Interviewer: The target is the ribonuclease P protein component from Bacillota, with this sequence: MFELPRRRMLKRRNDFQRVYRKGRSLANRYFVLYVFESEELAGRVGFAAGKKLGCAVKRNRVKRLLRESYRLHQQELRPGVALLLVGRQAMLDVKCPVVEKAFISLGRKAGIFKKD

The starting nanobody is: EVQLLESGGGEVQPGGSLRLSCAASGFTFEDYSMSWYRQAPGKQREWVSIILLEDFTFYAESVKGRFTISRDNAKNTLYLQMSSLRAEDTAVYYCARRAIGRGGFSPGAMDYWGQGTLVTVKP

The two are predicted to dock like this:
């Protein structure tokens, strides 16, 4: 069991904006993955769910699913990147195993995992 | 084939408003970040605004607070609502699509461009 400490989170609006502005993005039907090559923000992760997804309960559930998928695989990530995961509408109708599988698949396409 | 067709340009008085549209076809519109650029006579093309997936938006400092980018995924259309127009806003405005897996707001990150629509703000 590995925790995801708060210091590992993207917290400041400016840091989120840097990842949005400079990071490359890939998406599947469940979420968008931003990858920003940065030594300053390396190892940081953020989770977002826009207001169009619904009420706070729904948005928090989406963020929790994304966080859990990240937490379970964080040791497999290569160094030197900051990540931002942004939930999409389809997240509202799925459970953790679906999101976890989607995270691994998209992460491989984005090249965020350690080789071998 | 990917197509981007801008419309809505024209002449307007200072302080006036215009709404530009960009009709997109040939791709899954909702899966792409979309942007507006402009090019004034004798100048380099400059970035104006971008709308990312899930509708996060960014603006060039020169247009912040006056321009609003939006999209309608059901109609495959990108919009730019321009208000408080000034003479320096006179330019050809271009719609552009950002390539999958690219980042940033430079022209090199865009893989398809529209033909442009002229906006003229009269003195």
């Amino acid at each position: 069991m590995f925790e995801l400490p708060r210091r590992r989170m993207l917290k400041r609006r400016n840091d989120f904006q840097r990842v949005y502005r400079k990071g490359r993005s890939l998406a599947n039907r469940y979420f968008v993955l931003y990858v920003f090559e940065s030594e300053e923000l390396a190892g940081r992760v953020g989770f977002a769910a826009g207001k169009k997804l619904g009420c706070a309960v729904k948005r928090n559930r989406v963020k929790r699913l994304l966080r859990e998928s990240y937490r379970l695989h964080q040791q497999e990530l290569r160094p030197g990147v900051a990540l931002l995961l942004v939930g999409r509408q389809a997240m509202l109708d799925v459970k953790c195993p679906v999101v976890e599988k989607a995270f691994i698949s998209l992460g491989r396409k984005a090249g965020i995992f350690k080789k071998d | 084939e990917v197509q981007l067709l801008e419309s809505g340009g024209g002449e307007v008085q200072p302080g006036g408003s215009l709404r530009l549209s960009c009709a997109a076809s040939g791709f899954t519109f909702e899966d792409y970040s979309m942007s507006w650029y402009r090019q004034a006579p004798g100048k380099q093309r400059e970035w104006v605004s971008i709308i990312l997936l899930e509708d996060f938006t960014f603006y060039a400092e020169s247009v912040k607070g006056r321009f609003t980018i939006s999209r309608d995924n059901a109609k495959n259309t990108l919009y730019l609502q321009m208000s408080s127009l000034r003479a320096e806003d006179t330019a050809v405005y271009y719609c552009a699509r950002r390539a999958i897996g690219r980042g940033g707001f430079s022209p090199g990150a865009m893989d398809y461009w529209g033909q442009g629509t002229l906006v003229t703000v009269k003195p």

Designer: Every structure and outcome here is computed from predicted complexes rather than measured.

Interviewer: Numbering each chain sequentially, what happens with the binder's leucine 52 to tyrosine, in CDR2?

Designer: The mutant is far less likely to bind, by the model, so the starting design remains our reference. Leu52 rests against the target's Tyr20 and Tyr34, whereas tyrosine yields no reliable binding pose. Its larger ring may not fit there.

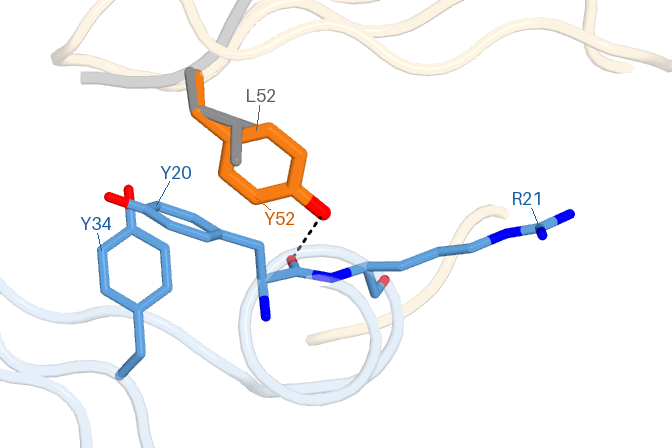
Leucine 52 to tyrosine, with the old side chain gray, the new one orange, and target residues Tyr20, Arg21 and Tyr34 blue. Only one of the repeated predictions is pictured each time, with dashes for its possible hydrogen bonds; the text counts only contacts that most of the models share.

Interviewer: What about serine 33 to histidine in CDR1, with arginine 102 to tyrosine in CDR3?

Designer: Predicted binding becomes much more likely, and this is the new reference. Ser33 has no consistent contact, but His33 hydrogen-bonds to the target's Ser25. Arg102 only grazes that area, while Tyr102 forms a backbone-to-backbone hydrogen bond with Ser25. The binder's Arg98 also gains a bond to Ser25, and its Glu54 meets the target's Gly87. A better hold on the Ser25 strand probably helps, though neither replacement can take the credit alone.

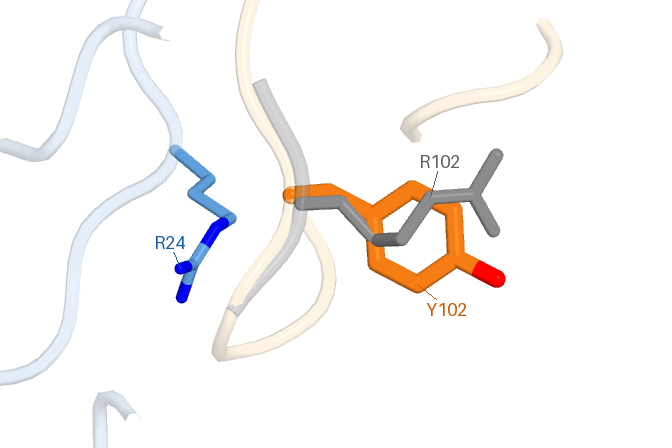
Arginine 102 to tyrosine, beside the target's Arg24.

Interviewer: And isoleucine 100 to tyrosine, in CDR3?

Designer: The model finds it more likely to bind, so it becomes the reference. Ile100 merely brushes the target's Ser25. Tyr100 lies against Leu26 and hydrogen-bonds to the backbone of Ala27, further along that strand. A ring tipped with a hydroxyl seems to suit this mix of nonpolar side chain and polar backbone, outweighing the loss of Glu54's contact with the target's Gly87.

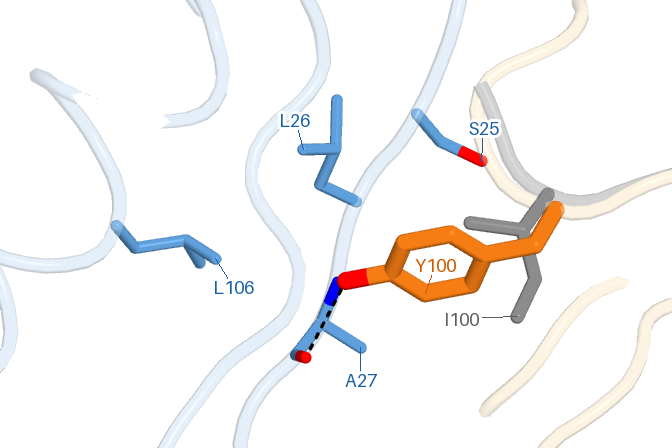
Isoleucine 100 to tyrosine, with the target's Ser25, Leu26, Ala27 and Leu106.

Interviewer: How does glycine 101 to glutamine fare, next door?

Designer: Its predicted chance of binding falls sharply. Gln101 keeps glycine's backbone bond to the target's Ser25 and adds contact with Leu26, while the binder's Asp55 gains packing against the target's Lys52. But Tyr102 loses its backbone bond to Ser25. Glycine may permit a loop shape that makes both bonds possible.

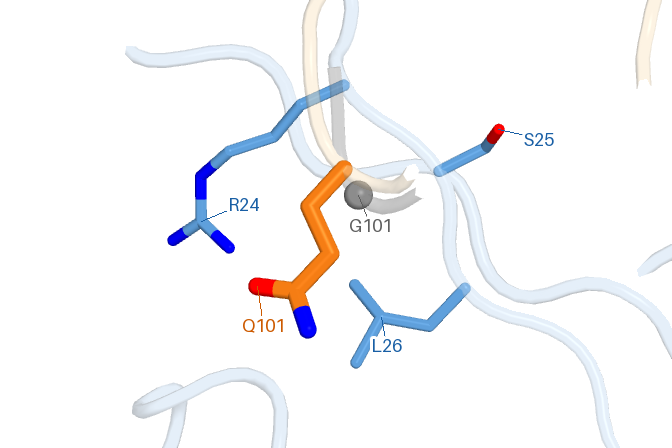
Glycine 101 to glutamine, alongside the target's Arg24, Ser25 and Leu26.

Interviewer: Suppose we pair histidine 33 to glutamine with glutamate 54 to tryptophan, in CDR2.

Designer: That is much less likely to bind, according to the model, which cannot place it with confidence. In the reference, His33 bonds to the target's Ser25, and Glu54 sits against its Val86 and Arg88, forming a salt bridge with the arginine. Tryptophan removes the charge and adds bulk, but either replacement could be responsible.

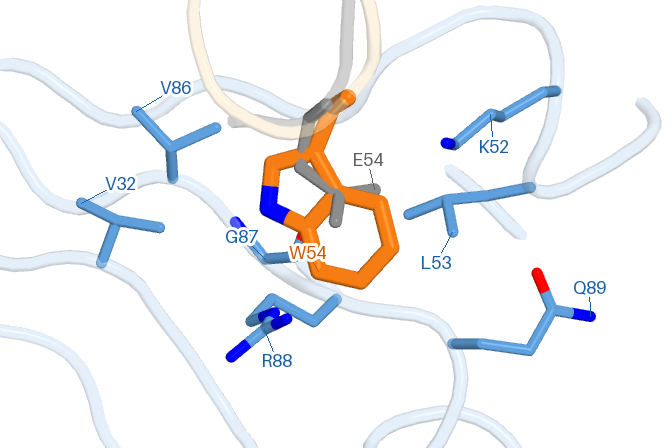
Glutamate 54 to tryptophan, overlaid on the reference pose near the target's Val86, Gly87 and Arg88.

Interviewer: What comes of tyrosine 59 to arginine, in CDR2, plus tyrosine 100 to phenylalanine?

Designer: A large drop in the modelled likelihood of binding. Position 59 makes no stable target contact either way. Phe100 loses both the packing against the target's Leu26 and the bond to Ala27, and only skims Ser25. That suggests the hydroxyl anchors the ring, although an indirect effect of Arg59 remains possible.

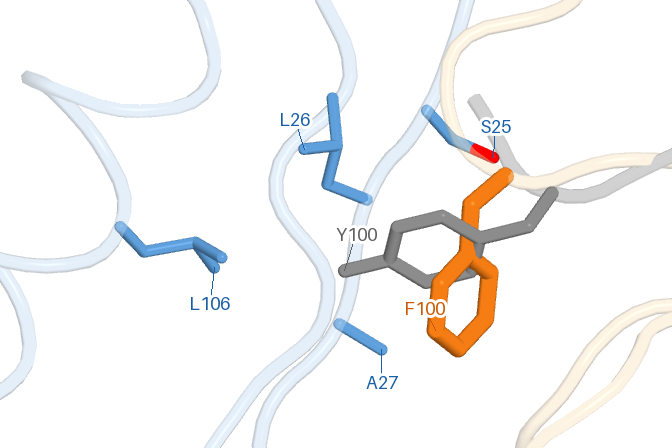
Tyrosine 100 to phenylalanine, near the target's Ser25, Leu26 and Ala27.

Interviewer: And tyrosine 100 to isoleucine with phenylalanine 105 to tryptophan, both in CDR3?

Designer: Binding is predicted to be less likely. Ile100 hardly reaches the target's Ser25 and Leu26, while Trp105 leans on its Arg21 as phenylalanine does. CDR2 contacts shift too: Glu54 trades the target's Arg88, salt bridge included, for Tyr34, the binder's Leu53 picks up Arg88, and Phe58 leaves Arg21. The result fits the earlier preference for Tyr100, but tryptophan's share is unknown.

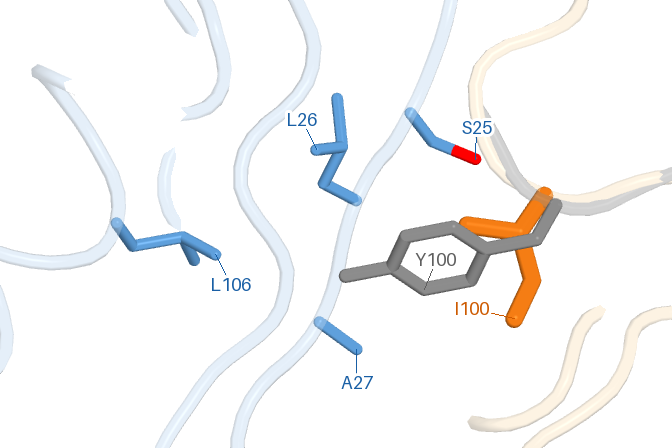
Tyrosine 100 to isoleucine, with the target's Ser25, Leu26 and Ala27.

Interviewer: What does leucine 52 to valine do?

Designer: It leaves the nanobody far less likely to bind in the model, with no dependable pose. Valine is hydrophobic but shorter, and may not reach the target's Tyr20 and Tyr34. Since tyrosine also fares badly, this spot appears to need leucine's particular shape.

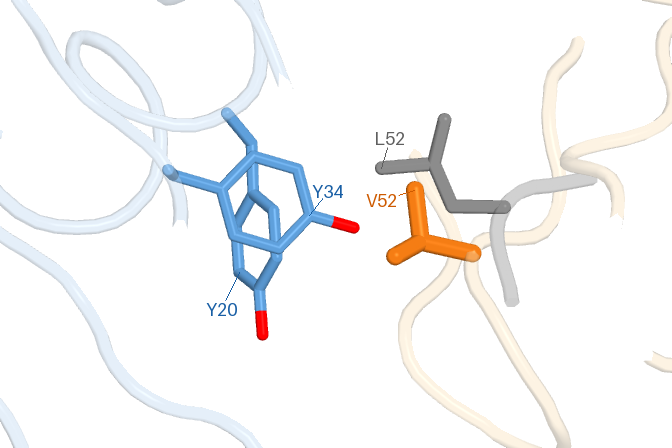
Leucine 52 to valine, beside the target's Tyr20 and Tyr34.

Interviewer: How about aspartate 31 to tyrosine, in CDR1, together with tyrosine 102 to glutamate?

Designer: This mutant is more likely to bind, by the model, and takes over as the reference. Position 31 gives up a salt bridge with the target's Arg88 and lays its new ring against Asn28. Glu102 keeps the backbone bond to the target's Ser25. The new packing may help, as may an acidic residue near a basic stretch of target, but this pair does not separate them.

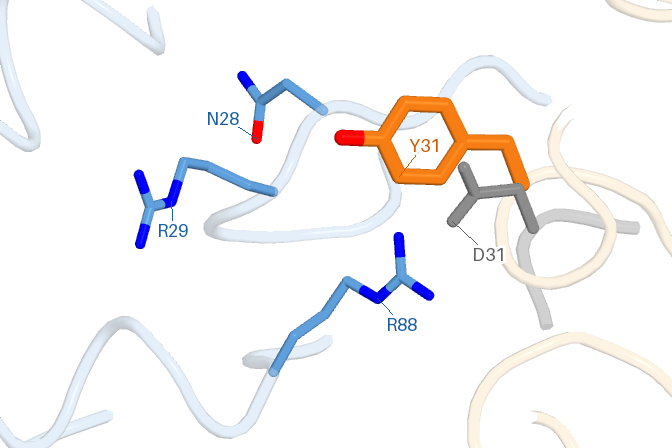
Aspartate 31 to tyrosine, with the target's Asn28, Arg29 and Arg88.

Interviewer: And arginine 98 to histidine, in CDR3?

Designer: The predicted chance of binding is about the same, and the reference stays. His98 loses arginine's hydrogen bond to the target's Ser25, and Glu102's backbone bond there disappears too. The contacts don't explain why this costs so little.

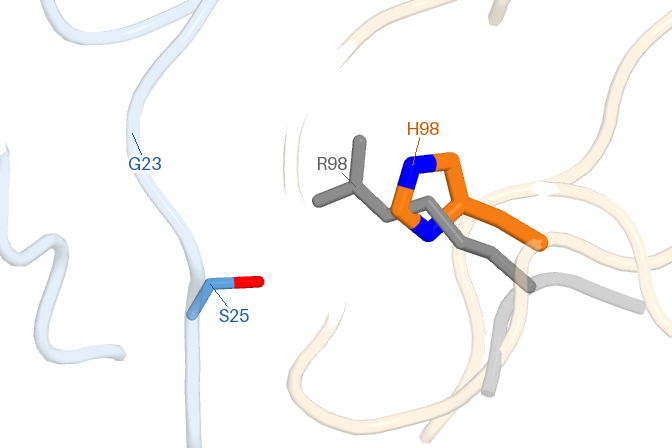
Arginine 98 to histidine, near the target's Gly23 and Ser25.

Interviewer: What follows from tyrosine 31 to phenylalanine, with CDR3's glycine 103 to asparagine?

Designer: The model rates binding less likely. Phe31 keeps contact with the target's Asn28 and adds Arg29 and Arg88. Asn103 presses against the target's Lys22, Gly23 and Arg24, which glycine only brushes, and bonds to the Lys22 backbone. These gains don't account for the decline; the missing hydroxyl or lost loop flexibility might.

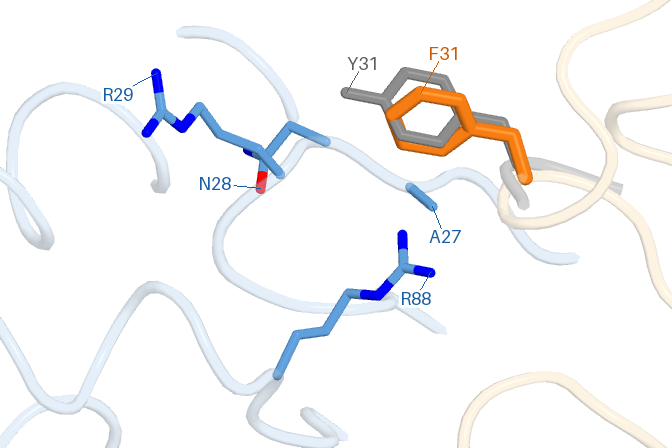
Tyrosine 31 to phenylalanine, beside the target's Asn28, Arg29 and Arg88.

Interviewer: What about glutamate 102 to tryptophan?

Designer: It is about as likely to bind as the reference, by the model, so Glu102 is kept. Tryptophan makes the same backbone bond to the target's Ser25. Such different side chains faring alike suggests the negative charge is not essential here.

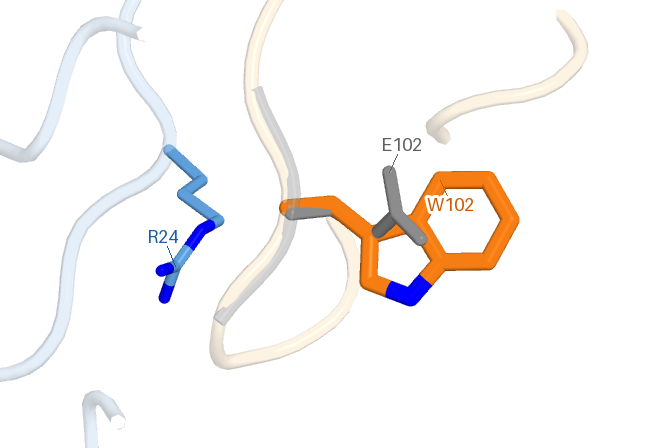
Glutamate 102 to tryptophan, next to the target's Arg24.

Interviewer: And glutamate 54 to arginine?

Designer: Modelled binding becomes far less likely, and no trustworthy pose emerges. Glu54 pairs with the target's Arg88, so the replacement would put two positive charges together. Repulsion is plausible, as is crowding; both this and the earlier Trp54 mutant swap the acid for something larger.

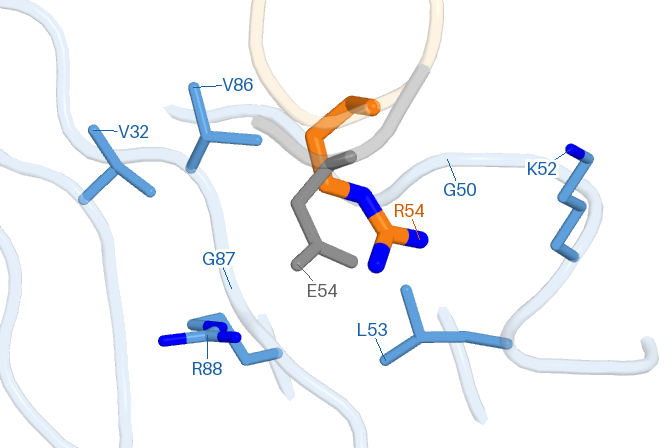
Glutamate 54 to arginine, among the target's Lys52, Val86 and Arg88.

Interviewer: What if leucine 52 to tryptophan accompanies glutamate 54 to tryptophan?

Designer: The prediction makes binding much less likely, without a convincing placement. The mutant gives up both leucine's fit against the target's tyrosines and the salt bridge to its Arg88. Other single replacements at either position are damaging, so both may contribute.

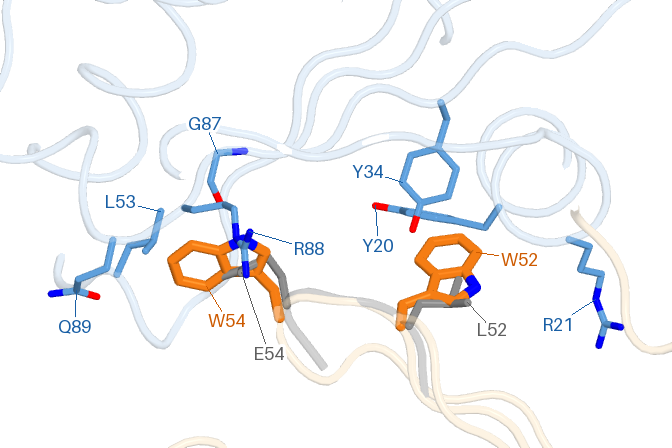
Leucine 52 to tryptophan and glutamate 54 to tryptophan, overlaid on the reference pose with the target's Tyr20, Tyr34 and Arg88.

Interviewer: How do glycine 103 to leucine and glycine 104 to glutamine fare in CDR3?

Designer: Together they greatly lower the computed likelihood of binding. Both glycines lightly touch the target around Lys22 and Gly23. Leu103 gains packing against its Arg24 and Gln104 just grazes Arg21, while Glu102 loses its backbone bond to Ser25. The His98 mutant tolerates losing that bond, so I suspect a broader problem with loop shape.

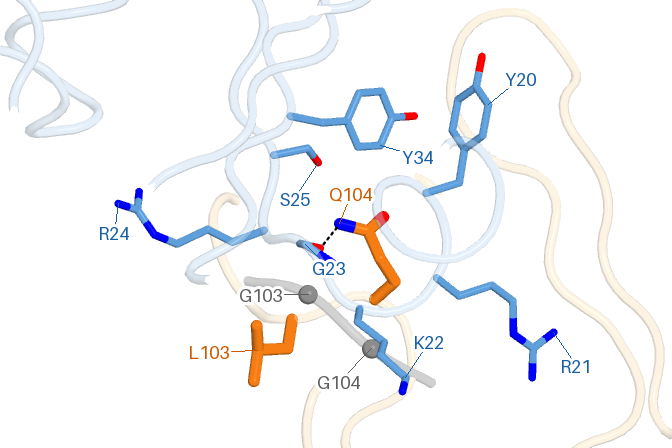
Glycine 103 to leucine and glycine 104 to glutamine, along the target's Tyr20 through Ser25.

Interviewer: And tyrosine 31 to aspartate with tyrosine 100 to valine?

Designer: By the model, that is less likely to bind. Asp31 recovers its salt bridge to the target's Arg88 in place of packing on Asn28, but Val100 scarcely meets Ser25 and Leu26 and has no bond to Ala27. The binder's Leu53 gains contact with Arg88, while its Glu30, Phe56 and Arg98 lose their links to Arg88, Val86 and Ser25, respectively. The restored bridge apparently cannot offset these losses.

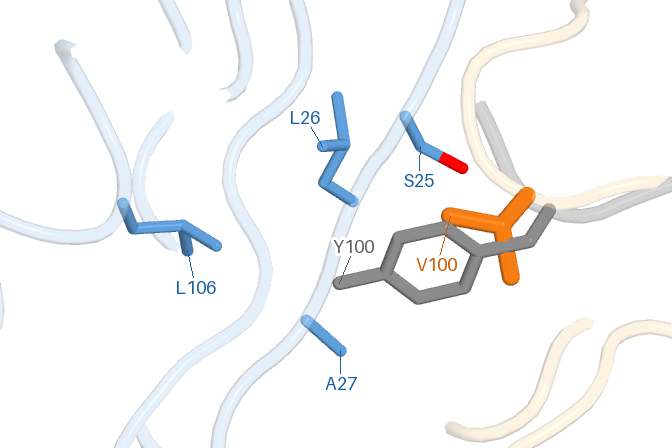
Tyrosine 100 to valine, with the target's Ser25, Leu26 and Ala27.

Interviewer: What about tyrosine 31 to phenylalanine with leucine 52 to lysine?

Designer: Binding is far less likely in the prediction. Phe31 still touches the target's Asn28. Lys52 keeps contact with its Tyr20 and Tyr34 and even bonds to the Tyr20 backbone, but the binder's Phe56 loses Val86 and Phe58 loses Tyr20. A charge may disturb this hydrophobic cluster, though Phe31 could share the blame.

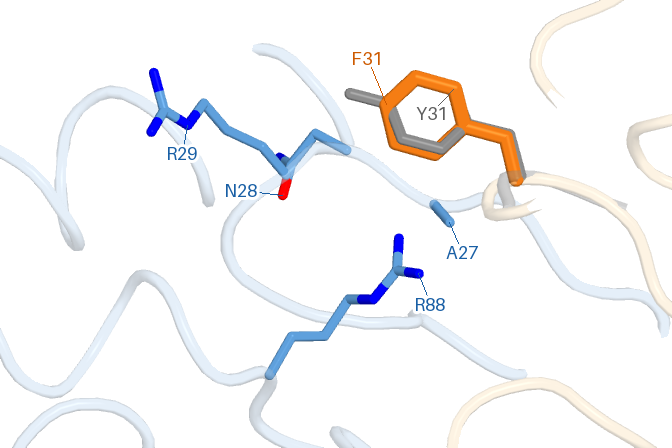
Tyrosine 31 to phenylalanine, near the target's Ala27, Asn28, Arg29 and Arg88.

Interviewer: Which design comes out best overall?

Designer: The one carrying aspartate 31 to tyrosine, serine 33 to histidine, isoleucine 100 to tyrosine and arginine 102 to glutamate. The model finds it far more likely to bind than the start, with a confidently predicted interface. Its sequence is: EVQLLESGGGEVQPGGSLRLSCAASGFTFEYYHMSWYRQAPGKQREWVSIILLEDFTFYAESVKGRFTISRDNAKNTLYLQMSSLRAEDTAVYYCARRAYGEGGFSPGAMDYWGQGTLVTVKP

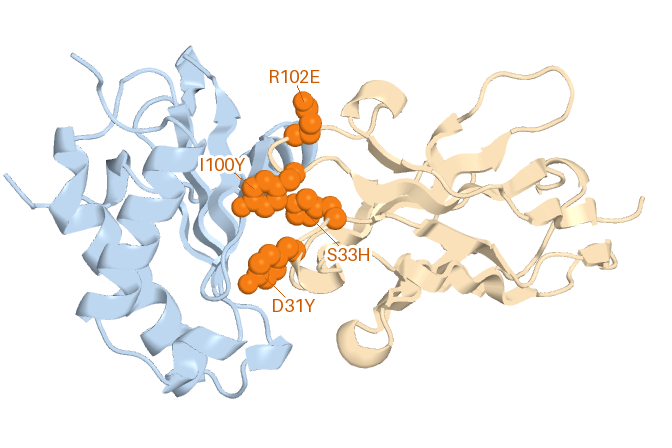
The whole final complex, with the target pale blue, the binder pale orange, and side chains that differ from the start as orange spheres.

Interviewer: So what does this target want from a binder?

Designer: The predictions favor a grip on its Ser25 to Ala27 strand. The binder's His33, Arg98 and backbone at 101 and 102 all bond to Ser25, although Arg98 appears replaceable and 102 accepts varied side chains. Tyrosine is preferred at 100, offering a ring for Leu26 and a hydrogen bond for Ala27. Tyr31 against the target's Asn28 also looks useful, though it only ever changes alongside another position.

In CDR2, they favor leucine at 52 against the target's Tyr20 and Tyr34, and glutamate at 54 facing its Arg88. The binder's Phe56 and Phe58 add aromatic packing, and Asp55 pairs with the target's Lys52, but these three go untested. The predictions argue against larger, smaller or charged residues at 52, bulky or positive ones at 54, and replacing the glycine at 101 or the pair at 103 and 104, even when that adds contacts.